Engineer: The site on this STAS-like domain-containing protein is mostly helical, with greasy side chains lying among lysines, serines and an aspartate. How does a nanobody cover the nonpolar parts while accommodating the charges beside them?

The target sequence is: MMSLTQLSLHQLALGPSGQGSALGSRARAVGLRRQVEAALEEGSKVVLDFDGVQATQSFVDELIGVVVLERGPDVLRQVSFKRCSTDMKAIVSFVVSDRAKQHLASLA

The starting nanobody is: QVQLVESGGGLVQAGGSLRLSCAASGFTTAYGVAYWYRQAPGKEREWVAAIYVIMDDTEYADSVKGRFTISRDNAKNTVYLQMNSLKPEDTAVYYCYVKTVNKYWGQGTQVTVSA

Computed backbone of the complex, before any changes:
């Protein structure tokens, strides 16, 4: 039975409004990404919970786009996206599709 | 060669069913968002349904909720719109639209629902 790691982005972002600077926001995304990476290396499933979160495309790219680029889209078998608003669904889908395409192109 | 090709349209009696297909070639629909839109004569194109593939999630316009189902077949790289309980007001040209990093539109397929 695969263990489950749930990352509640609302709590980790310290509230509904990420008030940090652009560098602060990037640093937060990098930290969360490292938790995602650690969970994936342990063979855990990762749940990214977007309840109450309005993240930028850049934040989403750093959080999960980089992972898809580096490891390939097969990692998505271990990642779930919960409670995304319609806008967040569109952003996540765009980022993942872009980075999956780049990863697959690099294998040529 | 990038293409979206719709099929499955036609003439059907009210209360009937049709299944529209949208076959993608030259790119994958596995990670993007697929939509169906429709345009009735003299009206603006309107959104009908969306499937967010990596979230395994769908959304529908209120006018079709409960009657239409959007789905996707990974093996065939094809998006479907199952239309049940069709009404004359569903008469329109139906368009497949897939958004990845690029935006792809199909040419449309006519659906005509007679009373």
């Amino acid at each position: 039975m695969m263990s489950l790691t749930q990352l509640s982005l609302h709590q980790l972002a310290l509230g509904p409004s990420g008030q940090g600077s652009a560098l602060g926001s990037r640093a937060r995304a990098v930290g969360l990404r490292r938790q995602v990476e650690a969970a994936l290396e342990e063979g855990s499933k990762v749940v990214l919970d977007f309840d109450g979160v309005q993240a930028t495309q850049s934040f989403v790219d750093e959080l999960i786009g980089v992972v898809v680029l580096e490891r390939g889209p097969d990692v998505l078998r271990q990642v779930s996206f919960k409670r995304c608003s319609t806008d967040m669904k569109a952003i996540v889908s765009f980022v993942v599709s872009d980075r999956a395409k780049q990863h697959l192109a690099s294998l040529a | 060669q990038v293409q979206l090709v719709e099929s499955g349209g036609g003439l059907v009696q009210a209360g009937g069913s049709l299944r529209l297909s949208c076959a993608a070639s030259g790119f994958t629909t596995a990670y993007g968002v697929a939509y169906w839109y429709r345009q009735a004569p003299g009206k603006e194109r309107e959104w009908v349904a969306a499937i967010y593939v990596i979230m395994d999630d769908t959304e529908y316009a209120d006018s079709v909720k409960g009657r239409f189902t959007i789905s996707r077949d990974n093996a065939k790289n094809t998006v479907y719109l199952q239309m049940n309980s069709l009404k004359p007001e569903d008469t329109a040209v139906y368009y497949c639209y897939v958004k990845t990093v690029n935006k792809y539109w199909g040419q449309g397929t006519q659906v005509t629902v007679s009373a």

Analyst: Every structure and outcome here is calculated, and none is measured. Numbering is sequential along each chain, with no antibody scheme applied. At the start, binder Tyr31 in CDR1 lies against target Pro73, Leu76, Ser97 and Ala100. In CDR2, Ile54 and Met55 cover a nonpolar patch around target Phe81, while Tyr52, Asp57 and Glu59 gather at target Lys89. Val101 in CDR3 meets target Phe94 and Asp98.

Engineer: What does p.Ala34Val in CDR1 do?

Analyst: Predicted affinity increases, and this design becomes the parent. Neither side chain has a steady contact with the target, and binder Val101 even loses touch with target Asp98, so the contacts do not explain the gain.

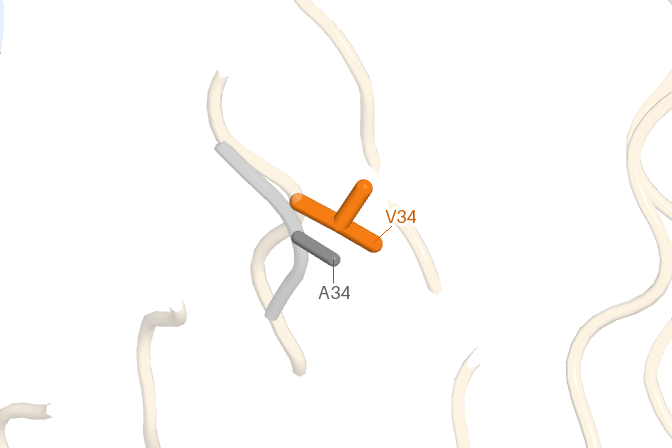
The p.Ala34Val site, with no target residue near enough to draw; close-ups show old side chains in gray, new ones in orange and target residues in blue. The close-ups each come from a single predicted structure, whose polar contacts are dashed; a bond that most other predictions lack is treated as absent in the text.

Engineer: What about p.Gly32Ser, p.Tyr52Ser and p.Thr100Lys together, one in each CDR?

Analyst: They are expected to reduce affinity, so the parent stays. Binder Ser52 lacks tyrosine's contact with target Lys89, and the faint contacts at positions 32 and 100 vanish. The pose shifts, bringing binder Thr28 and Ala30 against the target around Pro73 and Leu76, while binder Glu59 lets go of Thr86 and Lys89. Losing the ring may matter, but the mutations cannot be separated.

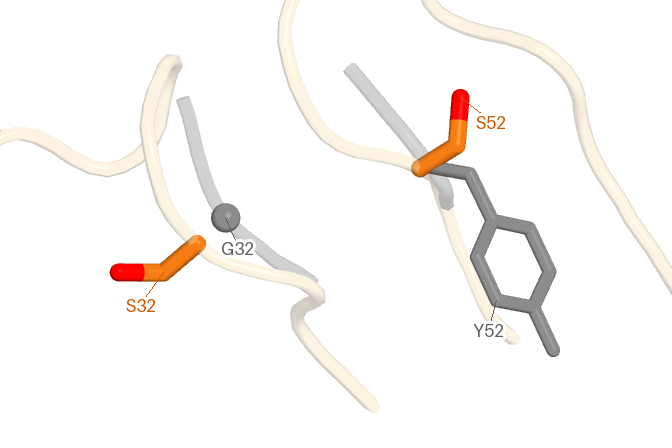
The p.Tyr52Ser and p.Gly32Ser sites, with the old binder laid onto the new pose and no target residue near enough to draw.

Engineer: And p.Tyr52Trp alone?

Analyst: Predicted affinity decreases, and the mutation is dropped. Tryptophan still rests on target Lys89, and binder Tyr31 and Val101 gain some packing. However, binder Glu59 loses its hydrogen bond to target Thr86, and Met55 leaves target Phe81. The bulkier ring may unsettle its CDR2 neighbours.

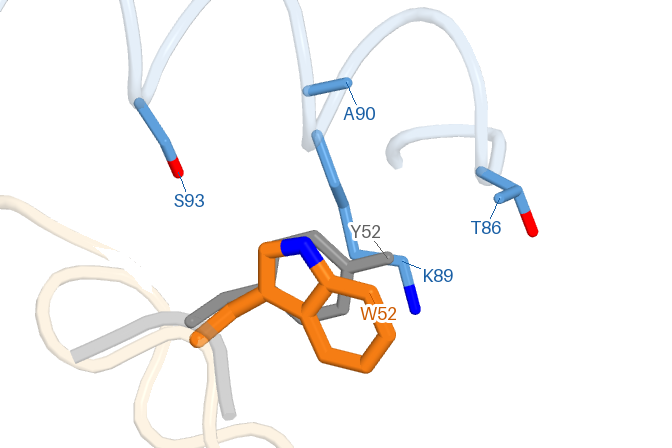
The p.Tyr52Trp mutation with target Thr86, Lys89, Ala90 and Ser93.

Engineer: How do p.Tyr52Phe and p.Ile54Phe in CDR2 fare with p.Asn102Asp in CDR3?

Analyst: This combination is expected to enhance affinity and becomes the parent. Binder Phe52, tyrosine without the hydroxyl, touches target Ala90 as well as Lys89. Phe54 keeps isoleucine's contacts with target Phe81 and Val96 and extends to Leu76. Asp102 forms a salt bridge with target Lys101, where asparagine had no steady partner. Binder Tyr31 and Val101 also pack more widely, though Met55 leaves Phe81. Better nonpolar coverage and charge pairing are both plausible causes, and this design isolates neither.

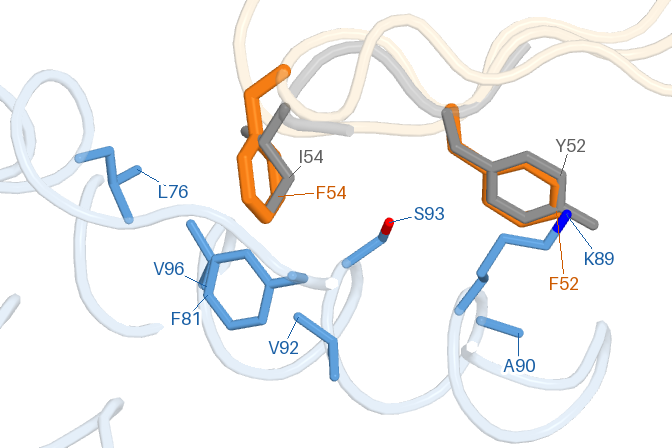
The p.Ile54Phe and p.Tyr52Phe mutations with target Leu76, Phe81, Lys89, Ala90, Val92, Ser93 and Val96.

Engineer: What follows from p.Phe52Lys, p.Asp57Asn and p.Glu59Pro, all in CDR2?

Analyst: Predicted affinity falls sharply, and the parent is kept. No reliable binding arrangement emerges, so the new contacts are unknown. In the parent, all of these binder residues engage target Lys89. Removing the carboxylates and placing a positive charge nearby probably works against that lysine, and proline could also distort the backbone.

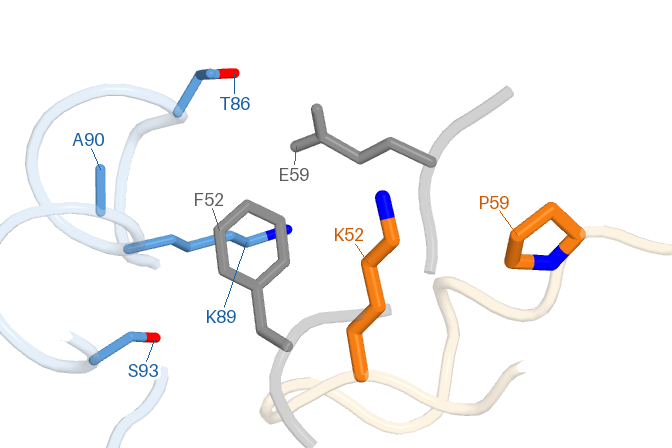
The p.Phe52Lys and p.Glu59Pro mutations with target Thr86, Lys89, Ala90 and Ser93.

Engineer: What about p.Asp56Asn, in the same loop?

Analyst: Predicted affinity is essentially unchanged, and Asp56 stays. Neither the acid nor the amide makes a lasting contact with the target, which may be why this charge matters little.

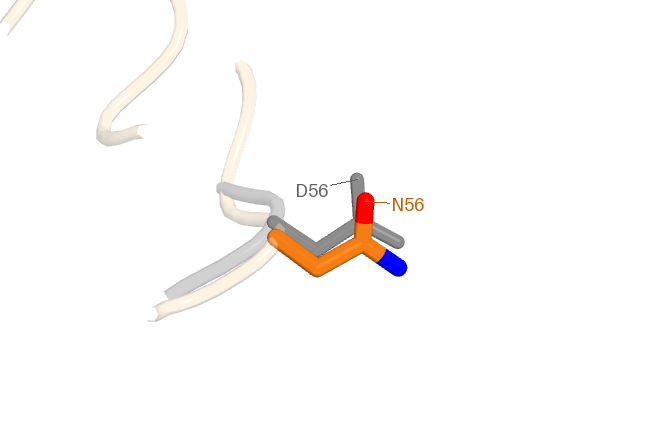
The p.Asp56Asn site, with no target residue near enough to draw.

Engineer: How does p.Thr100Glu in CDR3 compare?

Analyst: It is expected to reduce affinity and is not kept. Threonine only grazes target Phe94 and Ser97, whereas glutamate hydrogen-bonds to Ser97. Binder Phe54 and Met55 gain contacts too, but Val101 comes off target Phe94 and Asp98, and Tyr31 off Val96. The new bond apparently does not repay the lost packing.

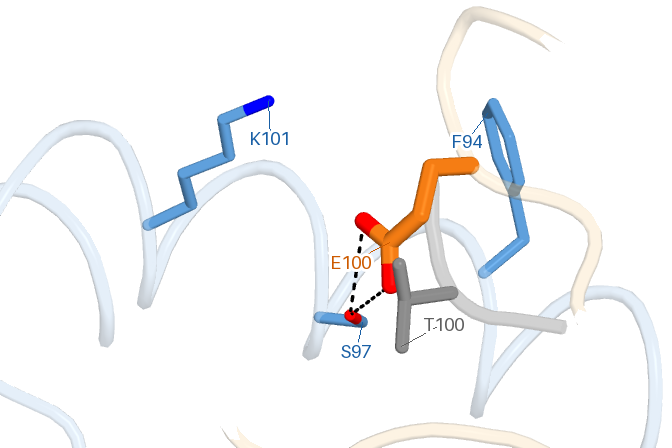
The p.Thr100Glu mutation with target Phe94, Ser97 and Lys101.

Engineer: And p.Phe52Leu?

Analyst: Predicted affinity decreases steeply, so Phe52 stays. Phenylalanine lies against target Lys89 and Ala90, but with leucine the complex cannot be placed with confidence. Being hydrophobic seems insufficient here. A flat ring may suit the lysine's long side chain better than a branched group does.

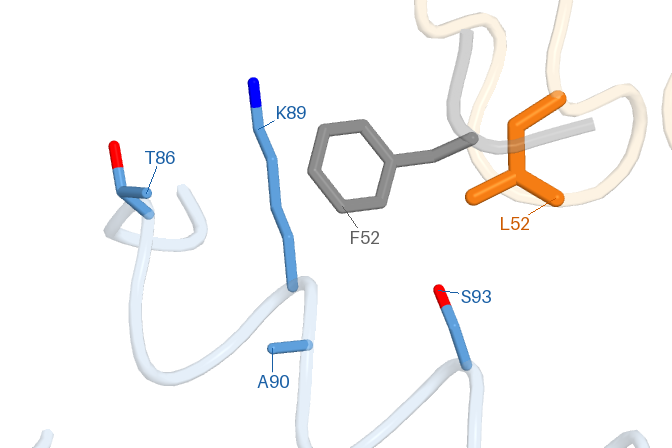
The p.Phe52Leu mutation with target Thr86, Lys89, Ala90 and Ser93.

Engineer: What does p.Lys103Glu in CDR3 do?

Analyst: It is expected to enhance affinity, making this design the parent. Neither residue holds a contact with the target, so no direct interaction explains it. Reversing the charge might suit the lysines of this site at longer range, but that is conjecture.

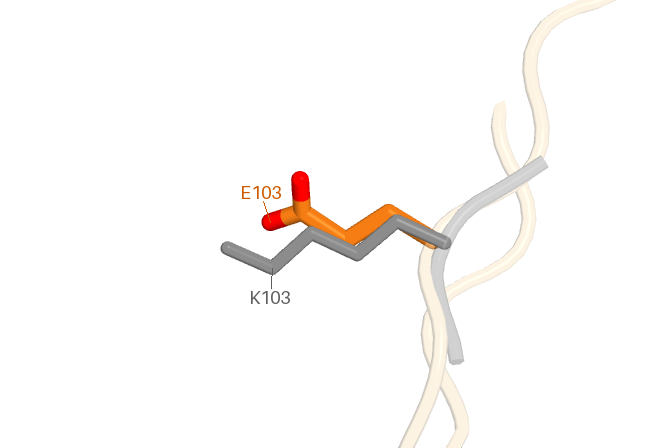
The p.Lys103Glu site, with no target residue near enough to draw.

Engineer: With Glu103 in place, what does p.Asp56Asn do?

Analyst: Predicted affinity again stays about level, and the parent stands. Binder position 56 still has no regular partner on the target with either side chain.

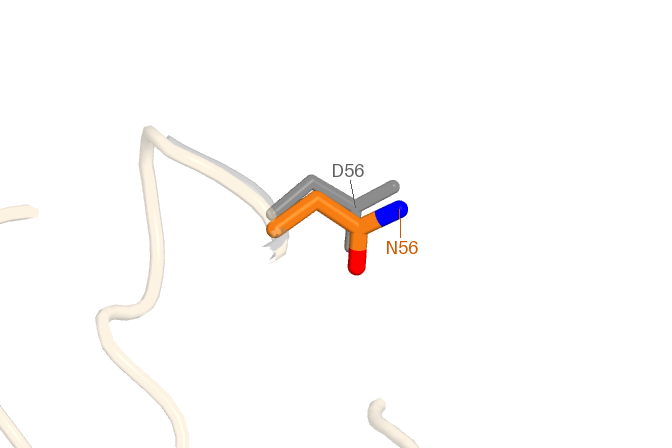
The p.Asp56Asn site, with no target residue close enough to show.

Engineer: What about p.Val33Ser in CDR1 with p.Met55Lys and p.Asp57Glu in CDR2?

Analyst: A large decrease in affinity is predicted, and none is kept. The nanobody adopts a different pose. Binder Ser33 hydrogen-bonds to target Ser97, where valine just brushed Ser93. Lys55 loses methionine's packing on target Lys89 and Val92, and the acid at 57 trades Lys89 for target Lys101. A positive charge may be unwelcome beside Lys89, though any of these mutations could contribute.

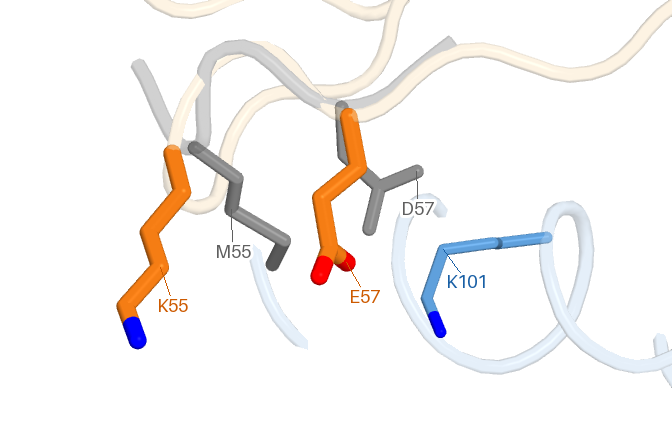
The p.Met55Lys and p.Asp57Glu mutations with target Lys101, the old binder laid onto the new pose.

Engineer: And p.Phe52Leu on the Glu103 parent?

Analyst: Once more it is expected to reduce affinity greatly, and Phe52 remains. No dependable pose replaces the one with the ring on target Lys89 and Ala90, which supports the reading that side-chain shape matters there.

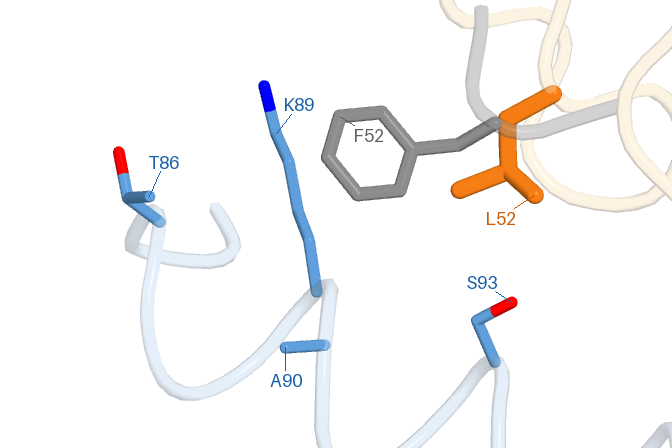
The p.Phe52Leu mutation beside target Thr86, Lys89, Ala90 and Ser93.

Engineer: How does p.Thr29Ile in CDR1 fare?

Analyst: Little change in affinity is expected, so Thr29 stays. Neither residue settles against the target, leaving the added hydrophobic surface with no apparent partner.

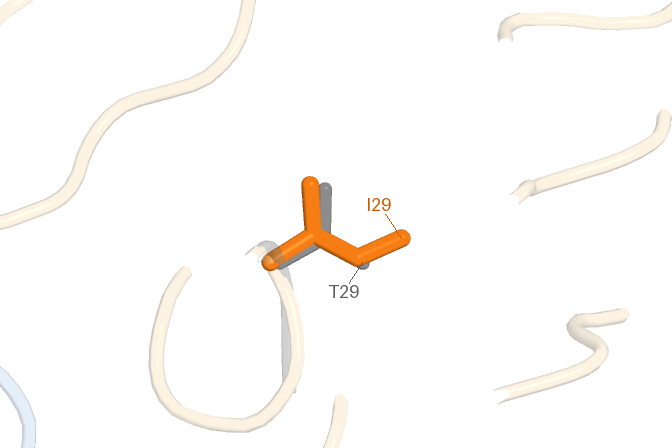
The p.Thr29Ile site, with no target residue near enough to draw.

Engineer: What happens with p.Gly32Asp, p.Phe54Leu and p.Glu59Asp?

Analyst: Predicted affinity decreases, and the parent is retained. Where glycine hardly meets the target, binder Asp32 hydrogen-bonds to Ser97 and pairs with Lys101, but binder Asp102 loses its own bridge to that lysine. Leu54 misses target Ser93, which Phe54 touches in this parent. Asp59 loses glutamate's links to target Thr86 and Lys89, perhaps because it is shorter, and binder Asp57 stops packing on Lys89. The losses seem to outweigh the gains.

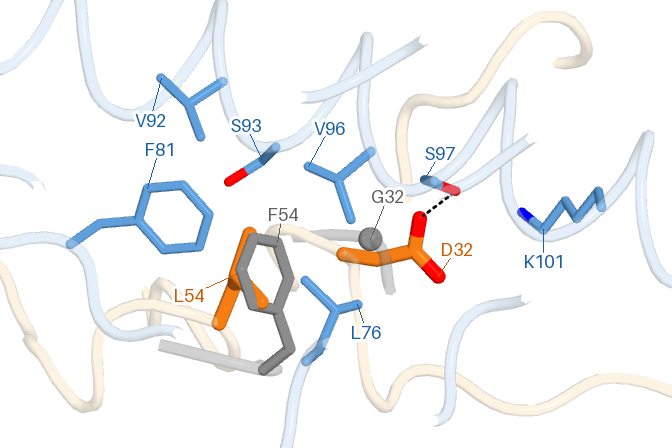
The p.Phe54Leu and p.Gly32Asp mutations with target Leu76, Phe81, Val92, Ser93, Val96, Ser97 and Lys101.

Engineer: What about p.Val101Tyr in CDR3?

Analyst: It is expected to reduce affinity markedly and is set aside. Binder Val101 sits against target Phe94 and Asp98, with its backbone hydrogen-bonded to Ser97. Tyrosine keeps only the Asp98 contact. The ring may be too large to let the backbone approach the helix.

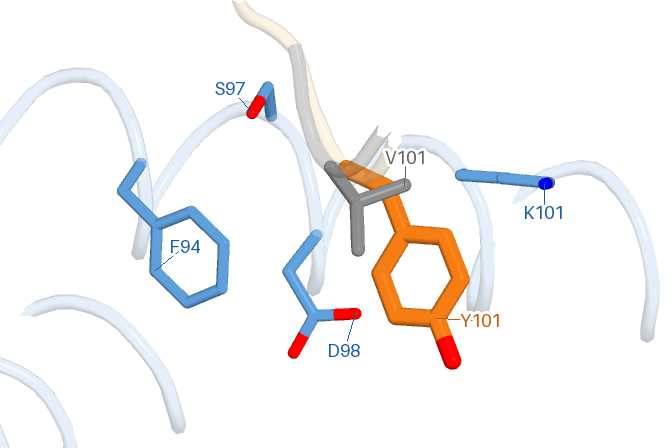
The p.Val101Tyr mutation with target Phe94, Ser97, Asp98 and Lys101.

Engineer: And p.Tyr31Leu in CDR1?

Analyst: Predicted affinity drops substantially, so Tyr31 stays. The tyrosine spans target Pro73, Leu76, Val96, Ser97 and Ala100, whereas leucine reaches only Ser97. Binder Val101 picks up target Lys101, but that seems a poor exchange for a ring covering this largely nonpolar surface.

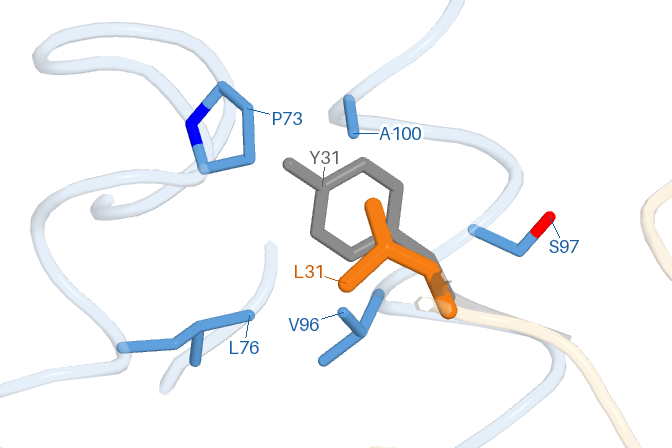
The p.Tyr31Leu mutation with target Pro73, Leu76, Val96, Ser97 and Ala100.

Engineer: What does p.Phe54Leu do by itself?

Analyst: Predicted affinity decreases, and Phe54 is retained. Leucine still touches target Leu76, Phe81 and Val96 but loses Ser93. Farther away, binder Val101 loses its packing on target Phe94 and Asp98, and Asp102 its salt bridge to Lys101. The ring may both fill this patch and help seat the nanobody so that CDR3 can engage.

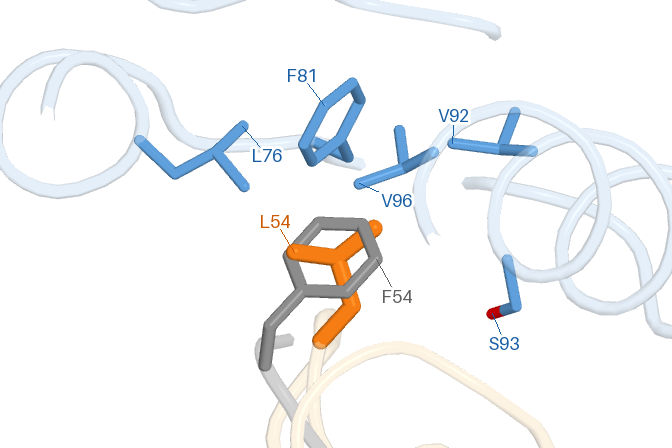
The p.Phe54Leu mutation with target Leu76, Phe81, Val92, Ser93 and Val96.

Engineer: Which design is best overall?

Analyst: The one carrying p.Ala34Val, p.Tyr52Phe, p.Ile54Phe, p.Asn102Asp and p.Lys103Glu. Its predicted affinity is far above that of the starting design, although confidence in the modelled interface is only moderate.

Its sequence is: QVQLVESGGGLVQAGGSLRLSCAASGFTTAYGVVYWYRQAPGKEREWVAAIFVFMDDTEYADSVKGRFTISRDNAKNTVYLQMNSLKPEDTAVYYCYVKTVDEYWGQGTQVTVSA

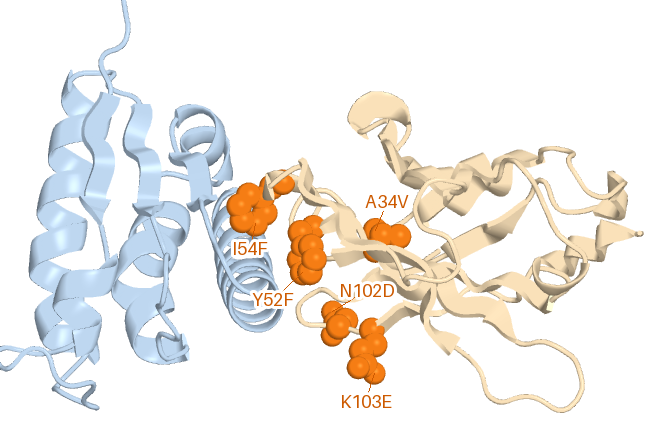
The whole final complex, with the target pale blue, the binder pale orange and side chains that differ from the start as orange spheres.

Engineer: So what does this target want from a binder?

Analyst: The predictions favor aromatic rings at binder positions 31, 52 and 54: tyrosine over target Pro73, Leu76, Val96 and Ala100, phenylalanine against Lys89 and Ala90, and another phenylalanine on the patch around Phe81. They also favor a compact valine at 101, beside target Phe94 with its backbone bonded to Ser97.

Around this core, the favored designs have Met55 on target Lys89 and Val92, Asp57 and Glu59 paired with Lys89, and Asp102 paired with Lys101, though these positions change only in combinations. Val34 and Glu103 help without steady contacts, while the substitutions at 29 and 56 make little difference.

The predictions argue against leucine in place of any of those rings, tryptophan at 52 and tyrosine at 101. They also suggest avoiding positive charge near target Lys89, and new polar bonds that come at the cost of existing packing.